The starting design is an 89-residue minibinder set against a DUF371 domain-containing protein from Thermoproteota.

Target sequence: MNPSKGCALIAVDVVRARGHRNVRALHRTTLEITRDDYLTPRGDCILGVSADKAAAHLSREVREVLRRPLSVLVLVLESGGVRDVVLAQGSERLSLSDERRIVVRRSSYVAGDTIGVRANKAAVDIDRRLVERLRRGEELVAYVIALDIGEVLRRAGYEAPSEG

Starting design: MKGYKELTKKQQANILLSLFMGYILLKFGSPNDVDDLVDDDVDRIFPDSKKLRKFHKKKIKKAFKKLMKGGKPPTLKEFLKEVKKIFNE

This is the structural model for those sequences.
């Protein structure tokens, strides 16, 4: 299926940001990439600054898939060849309306910046080797991969339960 | 213990999402993260029943152990076969 033709099974976008010497990545329940160009030590969920995209700027296809009832976010974070993978659920409740940041949450709380909920990792769980590269100010590349699990099941002949 | 068909639609969907996230971890070469993922997800799905948490954790982890035996990441077809067994049992 061509992702740009409506019922996309998978959609991919890329967010580019910068590390910062104040990246601590110690927040226990969220992680964040921001378009802001500053970071103080109090921003302990932030992994990258000066991002080229926030939640509202993700491709139309990614935003559409993440809002489906059986969708998964695969967030691949990379700096200098060091990689980490964060998994989260999409949700019909996502508005994807915030223009300043991208947030992934371990909880099910949704705000305009939220691109994934019930995540398996927050900032504190990110590989420390990756965090050290970000503390040196190296580039952060985030691959935002949205998967429609309901469509995978439908194409395989399974009945997909709904998110309630 | 009741099977997966007797769960609510929401519980079934959340288990399915957890299974797919585990499958993705296997494809990215991160099999050591699967047990923690399953534990966290099942705890979220069944907050009020220790018996249901134990049952579903055991069953899902057994499926992933089977999928890992081949020494390679499982194919989508192999994974969906295990999903079908879980939901039909």
């Amino acid at each position: 299926m061509n992702p740009s033709k409506g019922c996309a099974l998978i959609a991919v976008d890329v967010v580019r940001a910068r590390g910062h010497r104040n990246v601590r990545a110690l927040h226990r329940t969220t992680l964040e990439i921001t378009r802001d160009d500053y970071l103080t030590p109090r921003g302990d969920c932030i992994l990258g600054v000066s991002a080229d995209k926030a939640a509202a700027h993700l491709s139309r296809e990614v935003r559409e898939v993440l809002r489906r009832p059986l969708s998964v976010l695969v967030l691949v974070l990379e700096s200098g060849g060091v990689r980490d993978v964060v998994l989260a659920q999409g949700s019909e409740r996502l508005s994807l309306s915030d223009e300043r940041r991208i947030v992934v949450r371990r909880s099910s709380y949704v705000a305009g910046d939220t691109i994934g909920v019930r995540a398996n990792k927050a900032a504190v769980d990110i590989d420390r080797r990756l965090v050290e590269r970000l503390r040196r100010g190296e580039e952060l590349v985030a691959y935002v991969i949205a998967l429609d699990i309901g469509e995978v099941l439908r194409r395989a002949g399974y009945e997909a339960p709904s998110e309630g | 213990m009741k099977g997966y068909k007797e769960l609510t639609k929401k519980q079934q969907a959340n288990i399915l999402l957890s299974l797919f996230m585990g499958y993705i971890l296997l494809k990215f070469g991160s099999p050591n993260d699967v047990d923690d993922l399953v534990d966290d997800d099942v705890d979220r799905i069944f907050p009020d029943s220790k018996k249901l948490r134990k049952f579903h954790k055991k069953k899902i982890k057994k499926a992933f152990k089977k999928l890992m035996k081949g020494g390679k990441p499982p194919t989508l077809k192999e994974f969906l076969k295990e999903v079908k067994k879980i939901f039909n049992e």

All structures and binding outcomes here are computed predictions, not laboratory measurements.

The binder's first helix lays L16, L17, F20, M21, I24 and L25 across a hydrophobic target surface that includes strand residues V72, V74 and L87 and helix residues I149, V152 and L153. In binder helix 2, D40 forms a salt bridge with target R106, while L80 and K84 in helix 4 rest against Y158 in a target loop. Each mutant is built from and compared with the parent sequence, the best design so far.

## Mutant 1

With F20M and K84M, would you expect a stronger or weaker binder?

Result: Weaker, by prediction. Binder F20 sits against target I149, V152 and L153, and binder K84 against target Y158. The mutant cannot be placed reliably on the target. Losing the aromatic ring may matter, but the two substitutions' effects cannot be separated.

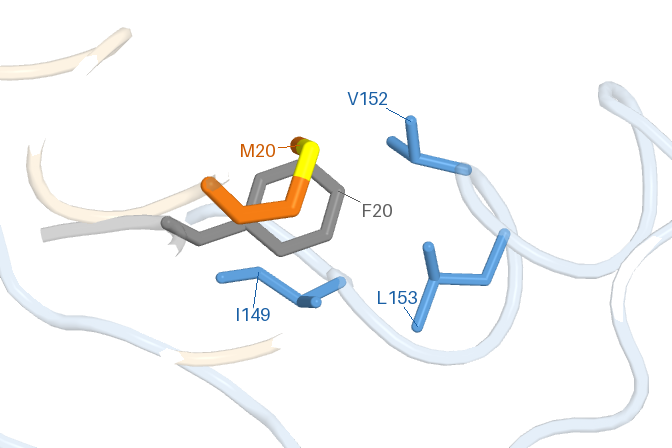
F20M beside target I149, V152 and L153, with the old side chain gray, the new one orange and target residues blue. Dashes in these pictures mark polar contacts in a single prediction; the text goes by what most predictions agree on, which may be fewer bonds.

## Mutant 2

Would you keep or drop a mutant carrying M21I and L80F?

Result: Drop it; predicted binding suffers greatly. Binder M21 lies on target V72 and L87, and binder L80 on target Y158. No dependable bound arrangement emerges after the change. Either the branched isoleucine or the larger phenylalanine could fit poorly.

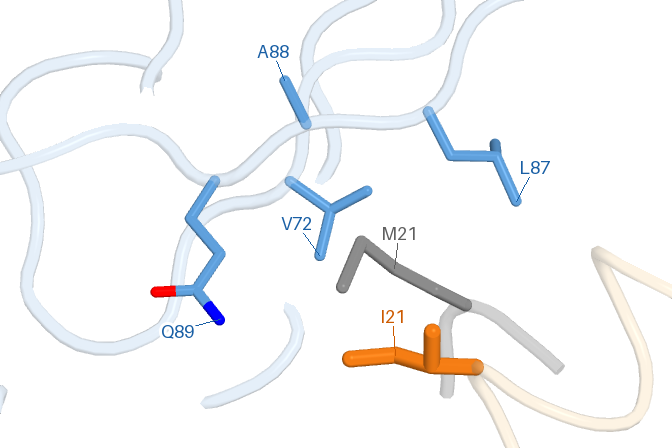
M21I with target V72, L87, A88 and Q89.

## Mutant 3

Does K9Q enhance predicted affinity over the parent sequence?

Result: No, it is diminished. K9, in binder helix 1, only grazes target S162, and the mutant's placement is uncertain. So faint a contact does not explain the loss.

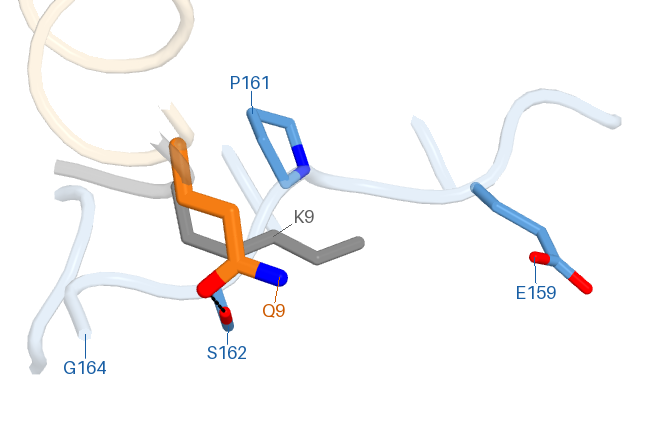
K9Q near target E159, P161, S162 and G164.

## Mutant 4

Is the F87M mutant predicted to be the better binder?

Result: Yes, predicted far better, and F87M is carried forward. In binder helix 4, F87 has no lasting target contact, whereas M87 meets target Y158. Binder K9 also settles against target P161. Flexible methionine may reach the tyrosine where a rigid ring cannot.

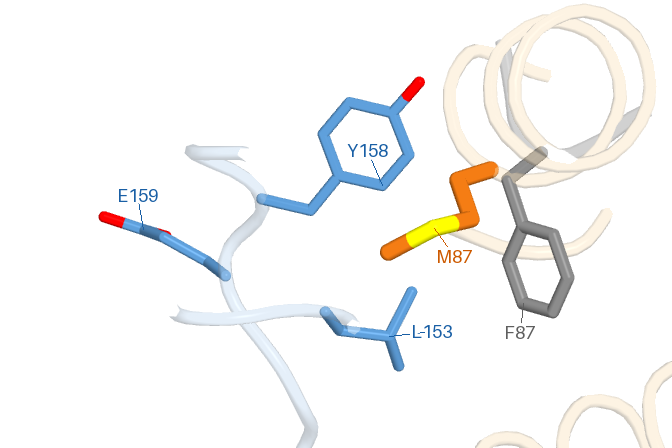
F87M with target L153, Y158 and E159.

## Mutant 5

Would you expect L80V to strengthen or weaken binding?

Result: Neither; the prediction is comparable, so L80 stays. The shorter valine gives up packing and a backbone hydrogen bond with target Y158 and touches target A156 instead. Binder L16 and V83 now meet the tyrosine, which may compensate.

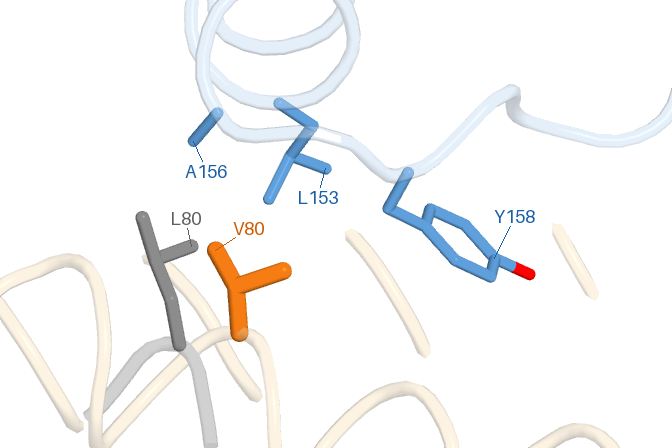
L80V with target L153, A156 and Y158.

## Mutant 6

Would you keep F20I or drop it?

Result: Drop it; predicted binding falls sharply. The ring that covers target I149, V152 and L153 is gone, and the mutant has no reliable placement. Isoleucine is also hydrophobic, so reach and shape probably matter here.

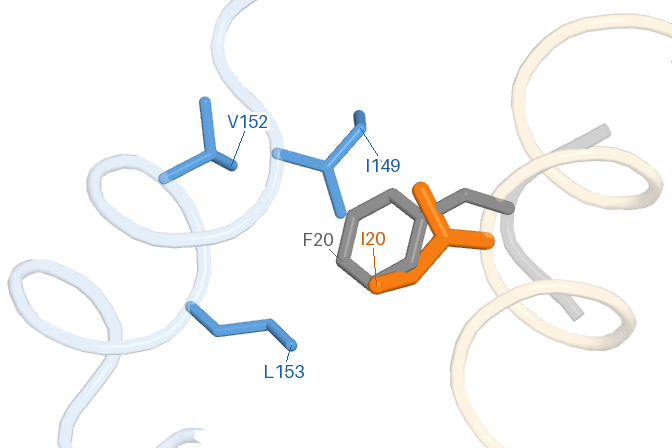
F20I with target I149, V152 and L153.

## Mutant 7

Does M21K raise predicted affinity above that of the parent sequence?

Result: Yes, it is enhanced, and M21K is carried forward. Lysine keeps methionine's contacts with target V72, L87 and A88, and adds hydrogen bonds to target Q89 and the R118 backbone. Its hydrocarbon stem appears to do the packing while its amine finds polar partners. Binder D33 also gains a salt bridge with target K121.

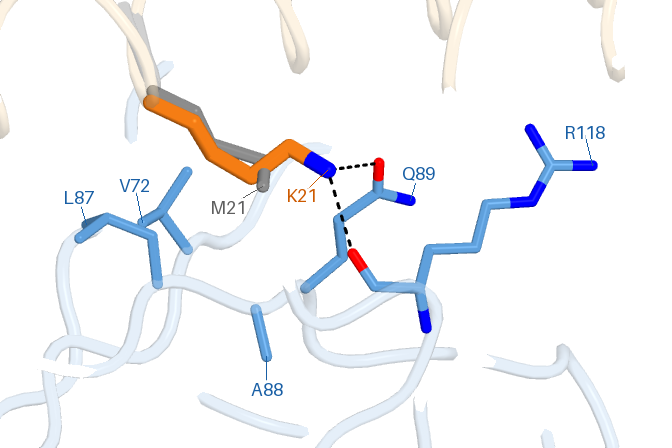
M21K with target V72, L87, A88, Q89 and R118.

## Mutant 8

Is I24V predicted to give a better binder?

Result: No, predicted comparable, and I24 stays. Valine touches target V74 and L87 just as isoleucine does, suggesting that the extra carbon contributes little.

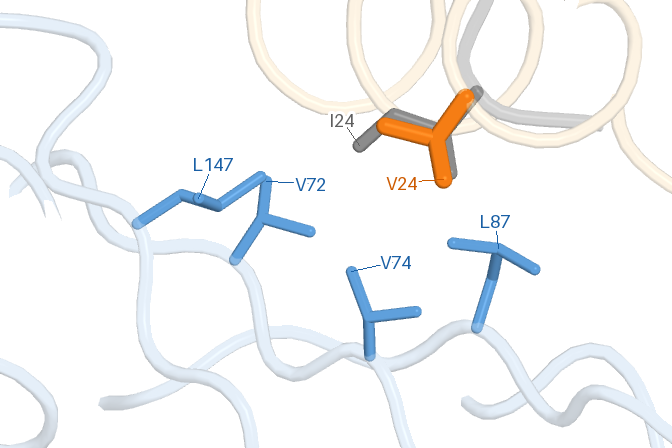
I24V with target V72, V74, L87 and L147.

## Mutant 9

If S30K and D33E are made together, is the binder expected to be stronger or weaker?

Result: Stronger, by prediction, and both join the parent sequence. In a binder loop, S30 has no regular partner, but K30 forms a salt bridge with target D127, despite target R129 nearby. In helix 2, E33 keeps the bridge to target K121, though it approaches the like charge of target D84.

Elsewhere, binder R44 gains hydrogen bonds to the target backbone at R118 and A119, while binder F28 loses hydrophobic contacts. The new charge pair may help, but neither substitution is tested alone.

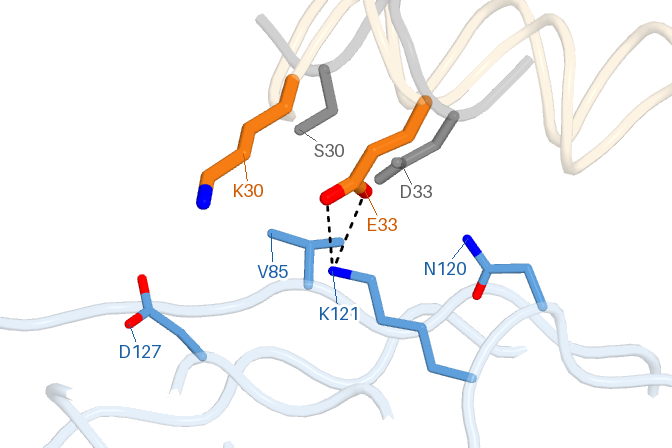
S30K and D33E with target V85, N120, K121 and D127.

## Mutant 10

Would you keep or drop K9D?

Result: Either way; predicted binding hardly shifts, and K9 stays. Lysine skims target P161 and E163, while aspartate rests on P161. Tolerance of a reversed charge suggests that the earlier K9Q loss is not simply about charge.

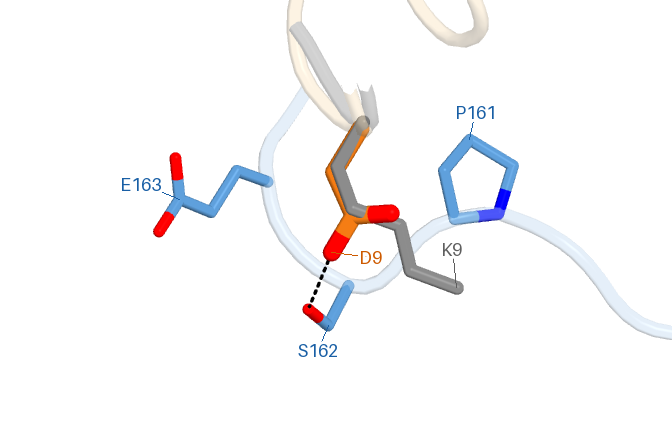
K9D near target P161, S162 and E163.

## Mutant 11

Does the I24F mutant show enhanced predicted affinity?

Result: No, it is comparable, and the parent sequence stands. The ring keeps target V74 and trades target L87 for V72 and L147. Binder F28 regains some packing while binder R44 loses hydrogen bonds, so gains and losses may cancel.

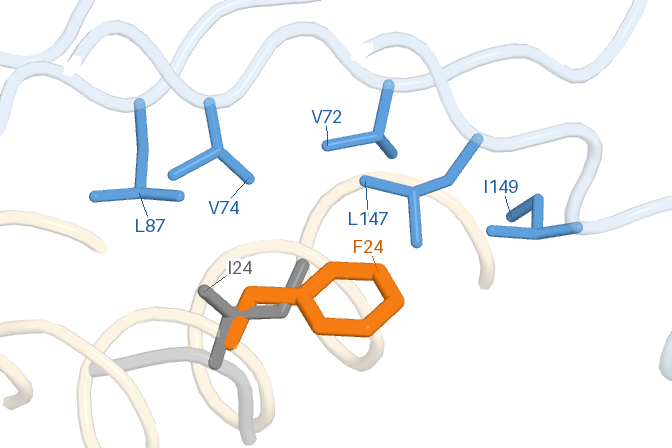
I24F with target V72, V74, L87, L147 and I149.

## Mutant 12

Is the L25F mutant predicted to be the better binder?

Result: No, predicted far worse. L25, in binder helix 1, touches target L87, and phenylalanine adds target V85 and N120. However, binder K21 loses its hydrogen bond to the target R118 backbone, and binder K30 its bridge to target D127. The bulkier ring may push these polar pairs apart.

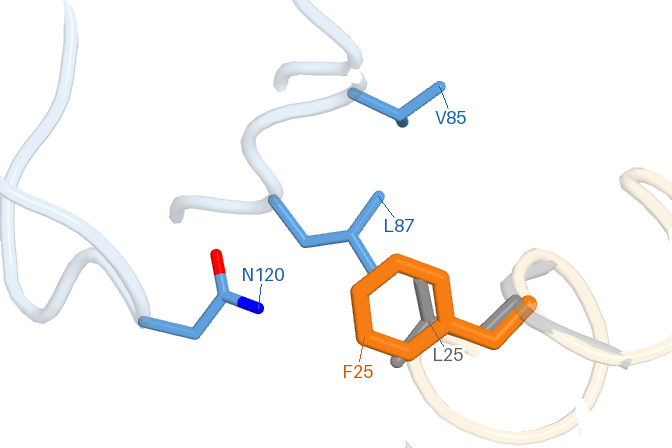
L25F with target V85, L87 and N120.

## Mutant 13

Would you expect I24L with N32D to make a stronger or weaker binder?

Result: Neither; predicted binding is comparable, and the pair is not adopted. Leucine adds target V72 and L147 to isoleucine's contacts without evident benefit. Position 32, in binder helix 2, makes no persistent target contact before or after.

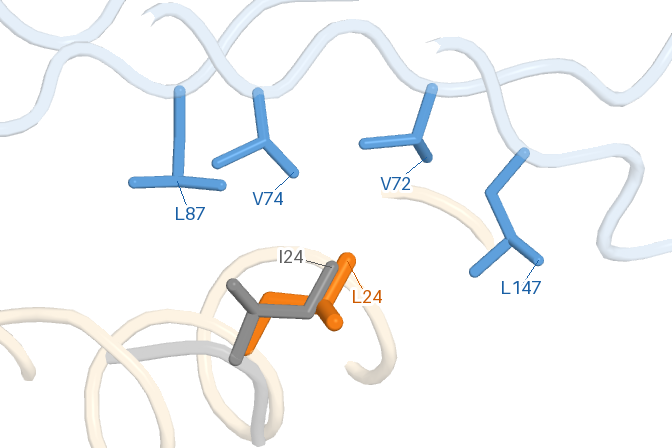
I24L with target V72, V74, L87 and L147.

## Mutant 14

Would you keep or drop the combination of N14E and I24F?

Result: Either way; predicted binding holds about level, and the parent sequence stands. In binder helix 1, N14 only brushes target Q89 and R118, whereas E14 forms a salt bridge with that arginine. Binder F24 again meets target V72, V74 and L147, and binder R44 again loses hydrogen bonds, possibly offsetting the new bridge.

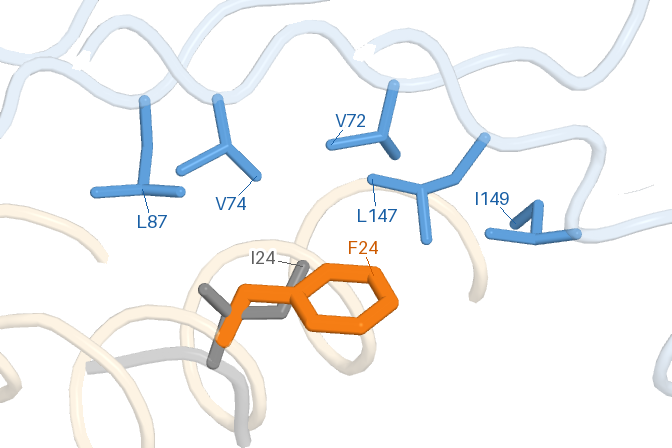
I24F among target V72, V74, L87, L147 and I149.

## Mutant 15

Does D40Q enhance predicted affinity over the parent sequence?

Result: No, it is comparable, so D40 stays. Glutamine replaces the salt bridge to target R106 with hydrogen bonds to that arginine and the target N120 backbone, apparently an even exchange.

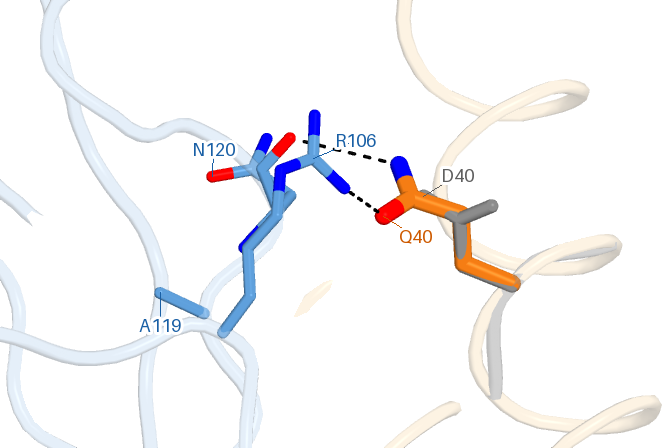
D40Q with target R106, A119 and N120.

## What the predictions favor

The best design is mutant 9, which carries M21K, S30K, D33E and F87M and is predicted to bind far better than the start.

Final design: MKGYKELTKKQQANILLSLFKGYILLKFGKPNEVDDLVDDDVDRIFPDSKKLRKFHKKKIKKAFKKLMKGGKPPTLKEFLKEVKKIMNE

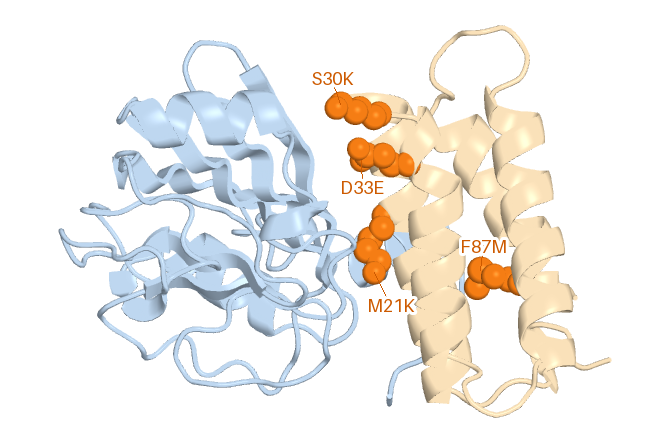
The final complex, with the target pale blue, the binder pale orange and side chains that differ from the start as orange spheres.

The predictions favor a largely hydrophobic face on binder helix 1, with phenylalanine at 20, leucine at 25, and lysine at 21 to combine packing with hydrogen bonding. In helix 4 they favor methionine at 87, against target Y158. Binder K30 and E33, favored as a pair, complement target D127 and K121.

Binder position 24 accepts hydrophobic side chains from valine to phenylalanine, 80 accepts valine, and 40 accepts neutral glutamine. The predictions argue against isoleucine at 20, phenylalanine at 25, glutamine at 9, and the pairs F20M with K84M and M21I with L80F. Above all, they favor preserving the aromatic contact at 20 and avoiding added bulk that costs the lysines at 21 and 30 their polar partners.